# Mutating a nanobody against an Enterobacterales PRD domain-containing protein

The target was a PRD domain-containing protein from Enterobacterales, possibly a single domain of it: MVEQRLIILRQGGVIDQDIYDNMLDVVHDLENIWLIPVHNPQGEMALTHMASAFMRSRRGEQISPLDKIVLVKIEQSELYDQIVTIHHSLIEKFAVTLHPNEEGYLLVNLYGLMLSIEKD

The starting binder was a nanobody of 118 residues: ELQLVESGGGLVQAGGSLTVSCAASGFTLRFYIMGWSRQAPGKERELVAYIAFGNSTLYEDTVKGRFTISRDNAKNTLYLQMNSLKPEDTAMYYCARTLNRLFEGSYWGQGTQVTVSG

Computed backbone of the complex, before any changes:
Amino acid sequence: MVEQRLIILRQGGVIDQDIYDNMLDVVHDLENIWLIPVHNPQGEMALTHMASAFMRSRRGEQISPLDKIVLVKIEQSELYDQIVTIHHSLIEKFAVTLHPNEEGYLLVNLYGLMLSIEKD
Amino acid sequence: ELQLVESGGGLVQAGGSLTVSCAASGFTLRFYIMGWSRQAPGKERELVAYIAFGNSTLYEDTVKGRFTISRDNAKNTLYLQMNSLKPEDTAMYYCARTLNRLFEGSYWGQGTQVTVSG
Repeated sequence: MVEQRLIILRQGGVIDQDIYDNMLDVVHDLENIWLIPVHNPQGEMALTHMASAFMRSRRGEQISPLDKIVLVKIEQSELYDQIVTIHHSLIEKFAVTLHPNEEGYLLVNLYGLMLSIEKD
Repeated sequence: ELQLVESGGGLVQAGGSLTVSCAASGFTLRFYIMGWSRQAPGKERELVAYIAFGNSTLYEDTVKGRFTISRDNAKNTLYLQMNSLKPEDTAMYYCARTLNRLFEGSYWGQGTQVTVSG
């Protein structure tokens, strides 16, 4: 369960309480507003990564930006406008400002999650 | 370019069945949340059903078990099969493309009238 993974991260001090609370809201919105199932391996990976990305941003830690070739491929997808809209709706829940270099990775994770679900 | 064209409405007796259709053009229907809403005279528009990614569905409580939403991706067409129709189901039925359950960013068709007599 993705919630159990988030509890472990909070209890281990990997993520702060407010990030944990915001991630529970993210889980709820994805499944109940955006109708994207996240109780699966891809959702667990995507949401765990998102929680870590906000903690890195809070700590001022930098990562290398996503390879532009990967980002261009996603930007040309018919799903891109939806992915960007969902992403912005979710990050608005956080008081922490996400580092710009993290955004591409979060978009890639949403793209992969949506592709895995669209199959019949 | 984006169009949603509803059809198949009509007059039907209570207890009868009817299927309404929505032909979509200008976009790939399966990549969006698609839905049906309805509006009776003097009432607010209300959600009837929607179909999301991977064909998961949700129904308004008063139509559960009677109505079935579906889509044919090869024809880029959305359907609503309505069974056991009641006079309370009389309304203009609208096809919608939307971003989420709250109908943000919706595009609507012109509607098709369903009238249930008896």

Every structure and every effect on binding described here was computed, and none was measured. Residues are numbered sequentially along each chain, without an antibody numbering scheme.

The site combined three stretches of the target, each part helix and part loop: Asn32 to Ile36, Glu78 to Thr85, and Met114 to Asp120. Hydrophobic residues such as Trp34, Leu35, Leu79 and Ile117 shared it with polar Gln82 and acidic Glu78, Glu118 and Asp120. Of the nanobody's three binding loops, CDR1 lay against target Glu78, Leu79, Gln82 and Glu118, CDR2 against Leu35, Ile36, Met114 and Ile117, and CDR3 against Asn32, Ile33 and Trp34.

Each candidate was made from the current lead, the best design so far, and its mutations were kept only if it ranked higher.

## 1. Aspartate in place of Asn55

Binder Asn55, in CDR2, had no steady contact with the target. The prediction placed aspartate there level with the starting design, which remained the current lead. Aspartate found no steady partner either, so the added charge probably sat too far out to matter.

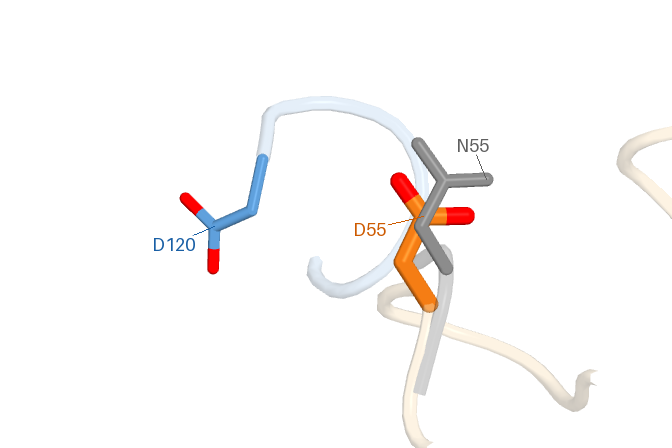
Aspartate (orange) in place of binder Asn55 (gray), with target Asp120 (blue). These views use one predicted model apiece and draw its polar contacts as dashes; the text counts only contacts that most of the models share.

## 2. Arginine in place of Tyr32

Arginine was tried in place of CDR1's Tyr32, which rested against target Gln82. Binding held steady, according to the model. Arginine hydrogen-bonded to the backbone of target Glu78 and formed a salt bridge with Asp81, while binder Phe31 lost its packing against Glu78. The gains and losses may have cancelled.

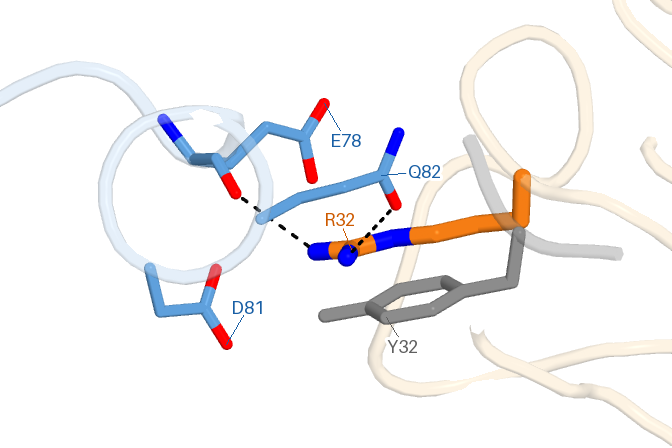
Arginine in place of binder Tyr32, with target Glu78, Asp81 and Gln82.

## 3. Isoleucine in place of Phe27, leucine in place of Ala52

Binder Phe27, in CDR1, only grazed target Glu78, while Ala52, in CDR2, sat against target Leu35. The predicted consequence of the two mutations was weaker binding. The complex could not be modelled reliably. Leucine may have crowded a space suited to alanine, but neither mutation was tested alone.

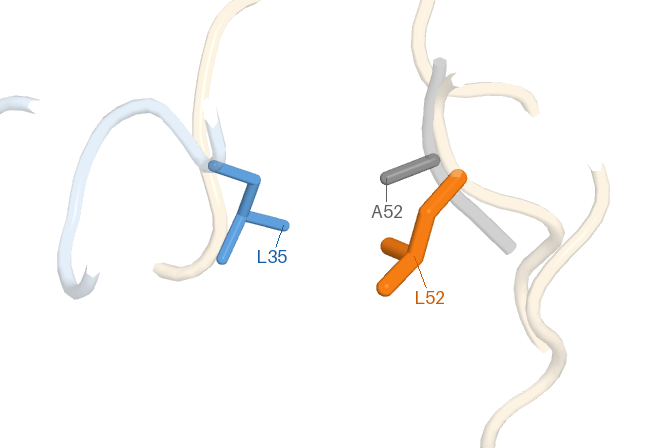
Leucine in place of binder Ala52, with target Leu35.

## 4. Isoleucine in place of Leu99

Binder Leu99, in CDR3, made only glancing contact with target Trp34, Gln82 and Thr85. Relative to the current lead, isoleucine strengthened the modelled association, and this candidate became the lead. Ile99 packed against all three residues. Leucine and isoleucine are isomers, so the gain probably came from shape: branching nearer the backbone seemed to fit this surface better.

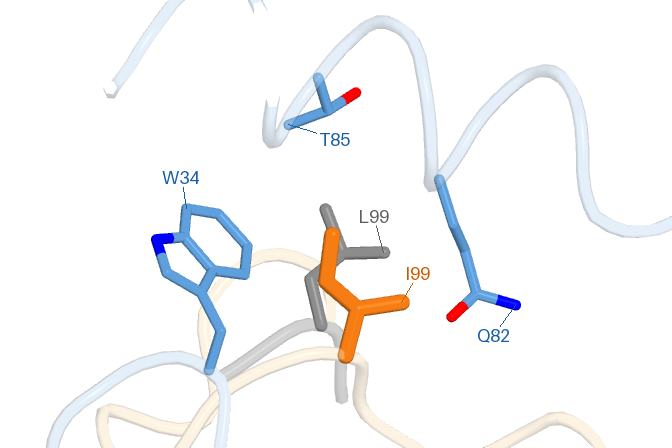
Isoleucine in place of binder Leu99, with target Trp34, Gln82 and Thr85.

## 5. Histidine in place of Tyr32

Binder Tyr32 still leaned on target Gln82. With histidine there, the calculation put the candidate below the current lead. No dependable pose emerged, though the smaller, more polar ring may have covered Gln82 less well.

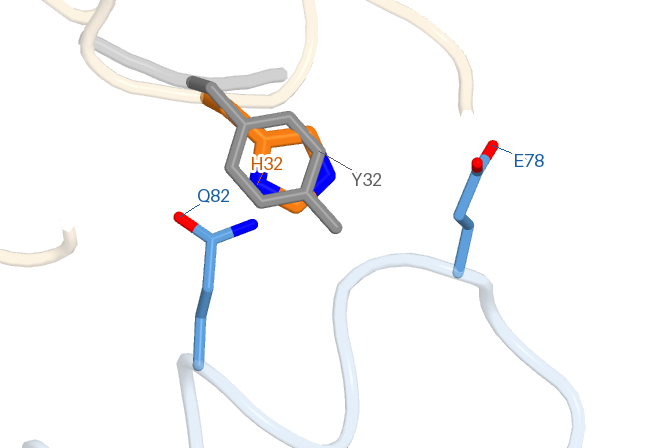
Histidine in place of binder Tyr32, with target Glu78 and Gln82.

## 6. Leucine in place of both Phe31 and Ile99

Binder Phe31, in CDR1, packed against target Glu78, Leu79 and Glu118, and its backbone hydrogen-bonded to Gln82. Binder Ile99 covered target Trp34, Gln82 and Thr85. With leucine tried at both positions, predicted binding stayed about the same, and neither mutation was kept.

Leu31 retained all of phenylalanine's contacts except Glu118, while Leu99 packed against Gln82 alone. Since Leu99 undid an earlier gain, the tie suggested that Leu31 had made up the difference.

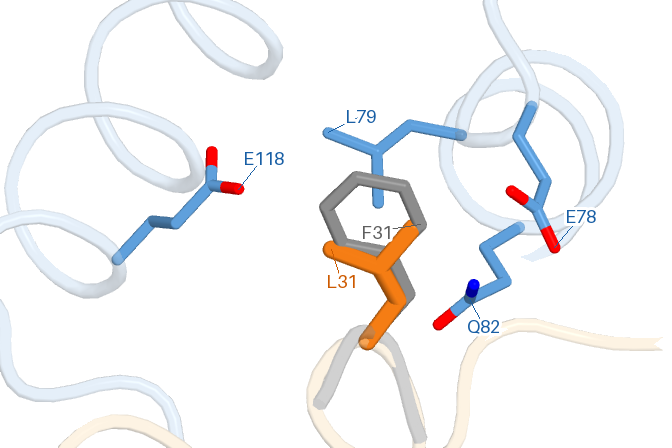
Leucine in place of binder Phe31, with target Glu78, Leu79, Gln82 and Glu118.

## 7. Glutamine in place of Phe31

This mutation put an amide where the ring of binder Phe31 met target Glu78, Leu79 and Glu118. The computed consequence was much weaker binding, with no trustworthy pose. Because leucine had been tolerated, the likely problem was the loss of hydrophobic surface beside Leu79, more than the loss of a ring.

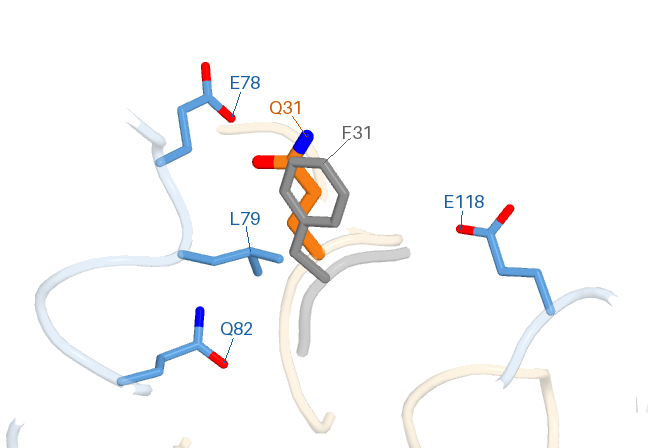
Glutamine in place of binder Phe31, with target Glu78, Leu79, Gln82 and Glu118.

## 8. Threonine in place of Arg101

Binder Arg101, in CDR3, lay along target Ile33 and Leu35 and shared a backbone-to-backbone hydrogen bond with that isoleucine. Compared with the current lead, threonine weakened the predicted association. Its contacts were uncertain. A short, branched side chain would plausibly lose arginine's reach and might also disturb the backbone pairing.

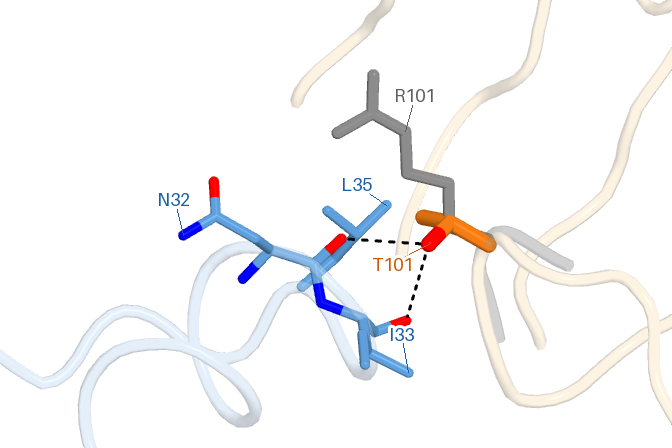
Threonine in place of binder Arg101, with target Asn32, Ile33 and Leu35.

## 9. Glutamate in place of Phe53, arginine in place of Gly105

Binder Phe53, in CDR2, nestled against target Ile36, Met114 and Ile117, whereas Gly105, in CDR3, had no lasting contact. The prediction ranked the pair of mutations far below the current lead and gave no reliable pose. Glutamate may have been unwelcome on a hydrophobic patch near acidic target Glu118, although a cost from Arg105 could not be excluded.

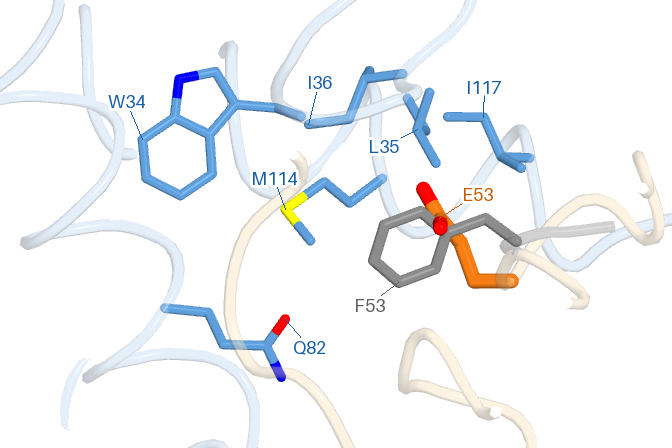
Glutamate in place of binder Phe53, overlaid on the earlier design's pose, with target residues including Ile36, Met114 and Ile117.

## 10. Phenylalanine in place of Tyr32

Trying phenylalanine removed only the hydroxyl from binder Tyr32, the ring against target Gln82. Modelled binding was essentially unchanged, and tyrosine stayed. The new ring just brushed target Glu78 and Gln82, suggesting that neither the hydroxyl nor close packing on Gln82 was essential.

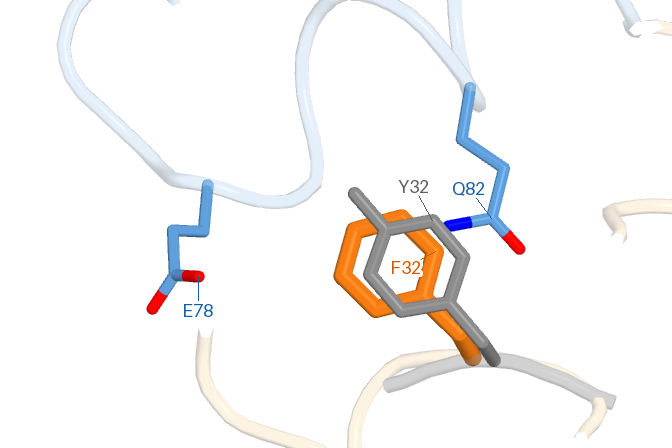
Phenylalanine in place of binder Tyr32, with target Glu78 and Gln82.

## 11. Histidine in place of Thr28, leucine in place of Tyr32

In CDR1, Thr28 hydrogen-bonded to target Glu78 through both backbone and side chain, and Tyr32 contacted target Gln82. Together the mutations were predicted to weaken binding greatly. The binder could not be placed with confidence. Losing threonine's hydroxyl bond was a plausible cause, but leucine at position 32 may have contributed.

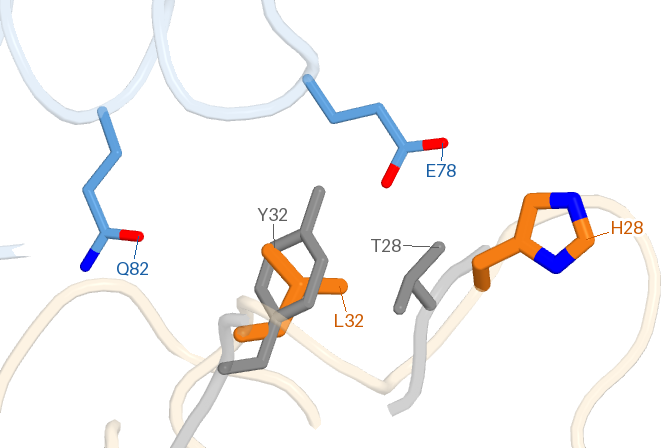
Histidine in place of binder Thr28 and leucine in place of Tyr32, with target Glu78 and Gln82.

## 12. Leucine in place of Phe31, glycine in place of Asn55

Binder Phe31 touched target Glu78, Leu79, Gln82 and Glu118, while binder Asn55 had no stable partner. This time Ile99 was left intact. Relative to the current lead, the two mutations strengthened the computed association, and both were carried forward.

Leu31 kept the same contacts, including the backbone bond to Gln82, and Gly55 made no steady ones. Binder Phe53 gained packing against target Leu79 and Glu118 and lost it against Ile36. The smaller leucine may have made room for that ring, though glycine's flexibility could also have helped CDR2 settle.

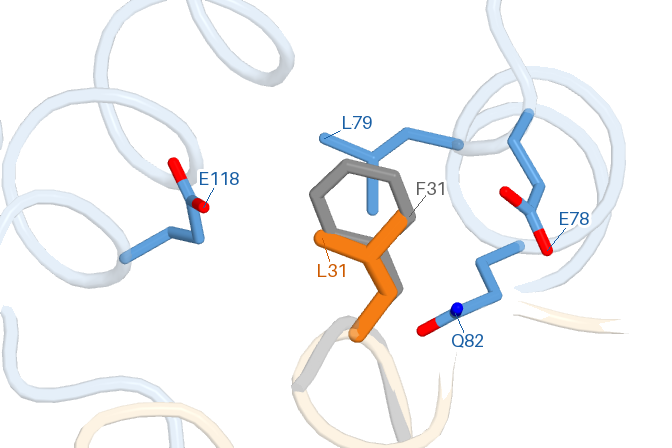
Leucine in place of binder Phe31, with target Glu78, Leu79, Gln82 and Glu118.

## 13. Isoleucine in place of Asn100

Binder Asn100, in CDR3, packed against target Ile33 and Trp34. The model put isoleucine far below the current lead and offered no credible pose. The contacts did not explain this, since hydrophobic neighbours might have suited isoleucine. Asparagine perhaps supported a loop shape that a branched residue could not.

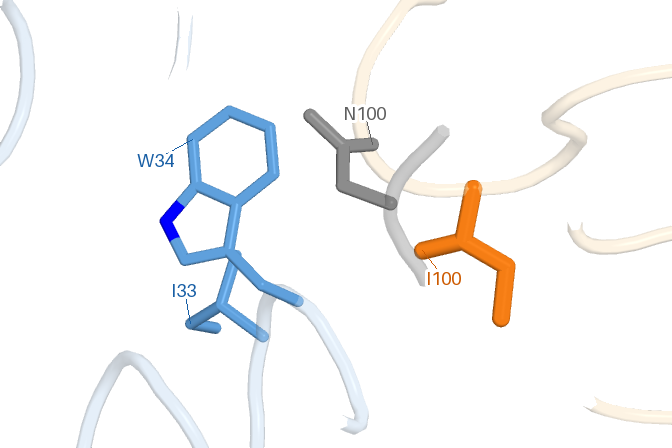
Isoleucine in place of binder Asn100, overlaid on the earlier design's pose, with target Ile33 and Trp34.

## 14. Leucine in place of Arg30

Binder Arg30, in CDR1, formed a salt bridge with target Glu118 in the current lead. When leucine was tried, predicted binding dropped sharply. The new arrangement was unresolved, but leucine cannot form that bridge, and removing a positive charge beside an acidic stretch was the likely cost.

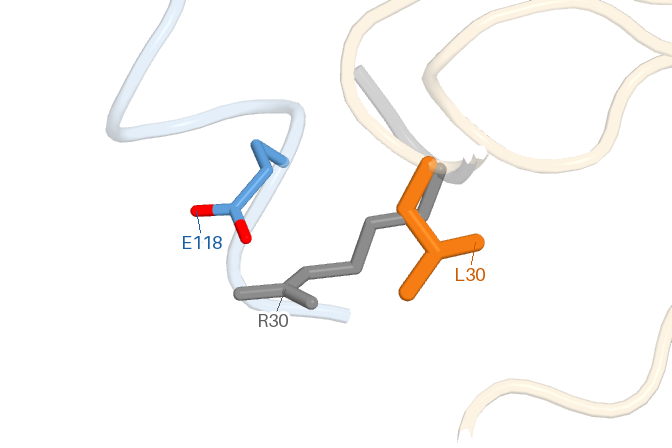
Leucine in place of binder Arg30, overlaid on the earlier design's pose, with target Glu118.

## 15. Serine in place of Ile99

Binder Ile99 fitted against target Trp34, Gln82 and Thr85. The consequence of serine was a large loss of predicted binding. No pose was firm enough to interpret. Small, polar serine probably left bare the surface that isoleucine had covered, consistent with this position's sensitivity even to leucine.

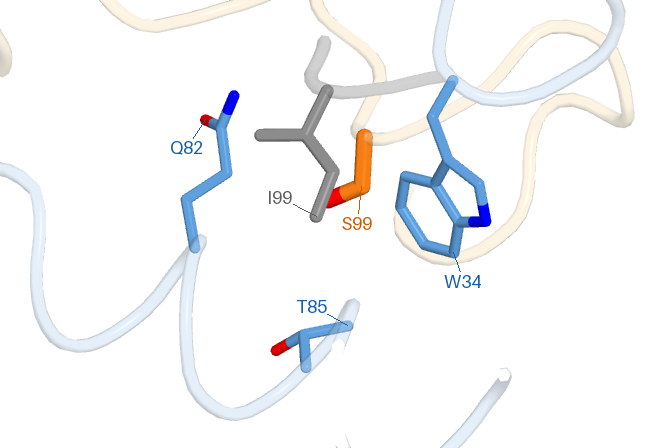
Serine in place of binder Ile99, with target Trp34, Gln82 and Thr85.

## 16. Arginine in place of Phe53

Binder Phe53 now lay against target Leu79, Met114, Ile117 and Glu118. Relative to the current lead, arginine greatly strengthened the predicted association, and this candidate took over as lead.

Arg53 kept the packing against Met114 and Ile117 and added hydrogen bonds to target Gln82 and the backbone of Trp34. Arginine has a hydrocarbon stem and a tip rich in hydrogen-bond donors, so it probably served the hydrophobic patch while satisfying polar groups that phenylalanine could not. Its charge may also have suited the acidic surroundings.

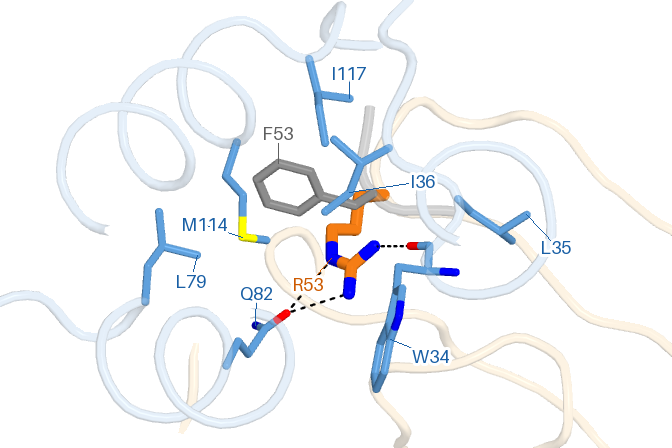
Arginine in place of binder Phe53, with target residues including Trp34, Gln82, Met114 and Ile117.

## 17. Lysine in place of Ile51

Binder Ile51, in CDR2, only skimmed target Asp120. The calculation placed lysine level with the current lead, so isoleucine was retained. Lysine's contact with Asp120 was just as faint, and no salt bridge appeared. A nearby opposite charge was apparently not enough.

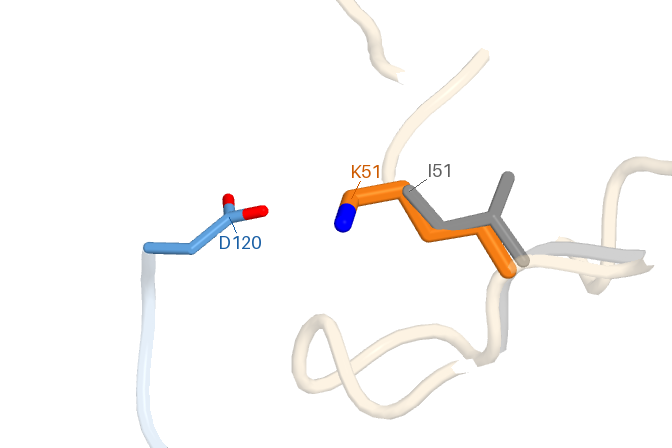
Lysine in place of binder Ile51, with target Asp120.

## 18. Isoleucine in place of Arg53, valine in place of Leu102

Binder Arg53 hydrogen-bonded to target Trp34 and Gln82 and packed against Met114 and Ile117. Leu102, in CDR3, lightly touched target Ile33. With both mutations tried together, binding fell steeply in the model, and neither was kept.

Ile53 packed against target Ile117 and Glu118 without hydrogen bonds, Val102 had no steady contact, and binder Arg30 gained packing against Glu118. Losing Arg53's hydrogen bonds seemed the likeliest cause, although valine's share was not isolated.

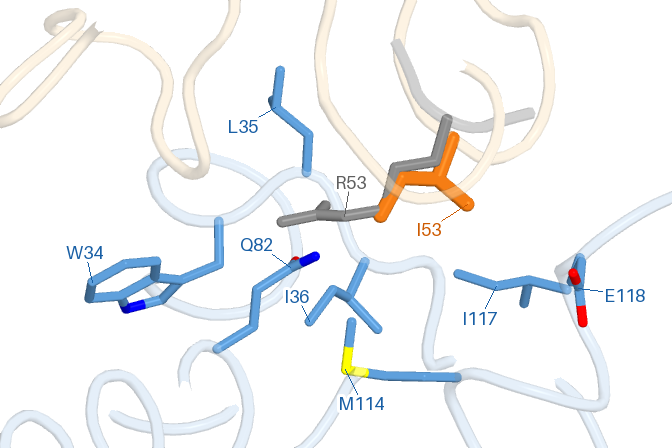
Isoleucine in place of binder Arg53, with target residues including Trp34, Gln82, Met114, Ile117 and Glu118.

## The final design and what the target favored

The best design was candidate 16, predicted to bind far better than the start and modelled with a confident interface. It carried leucine in place of Phe31, arginine in place of Phe53, glycine in place of Asn55 and isoleucine in place of Leu99.

Its sequence was: ELQLVESGGGLVQAGGSLTVSCAASGFTLRLYIMGWSRQAPGKERELVAYIARGGSTLYEDTVKGRFTISRDNAKNTLYLQMNSLKPEDTAMYYCARTINRLFEGSYWGQGTQVTVSG

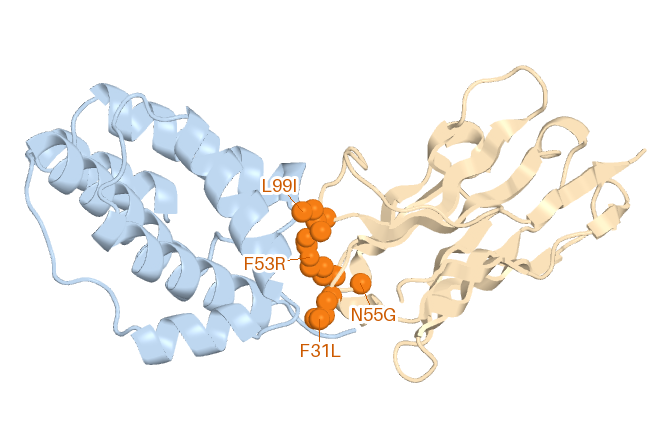
The final complex, with the target in pale blue, the binder in pale orange and the side chains that differ from the start as orange spheres.

Target Gln82 was a meeting point for all three loops, contacted by binder Leu31, Tyr32, Arg53 and Ile99. Around it, binder Thr28 held target Glu78, binder Ile33 and Tyr50 covered target Leu35, and binder Asn100 and Arg101 ran along target Asn32 to Leu35. Arg71, in the nanobody framework, formed a salt bridge with target Asp120.

The predictions favored well-fitted hydrophobic side chains at binder positions 31 and 99, best seen with leucine and isoleucine respectively, and arginine at 53 to combine packing with hydrogen bonds. They also favored keeping Asn100, Arg101 and Arg30, although Arg30's salt bridge did not persist in the final model. Thr28 and a small residue at 52 looked worth keeping, on the weaker evidence of paired mutations. Position 32 accepted the large side chains of tyrosine, phenylalanine and arginine, while 51 and 55 tolerated the changes tried.

The predictions argued against polar replacements at 31 and 99, histidine at 32, and shorter or branched substitutes at 30, 100 and 101. Less certainly, they also disfavored an acidic or purely aliphatic side chain at 53.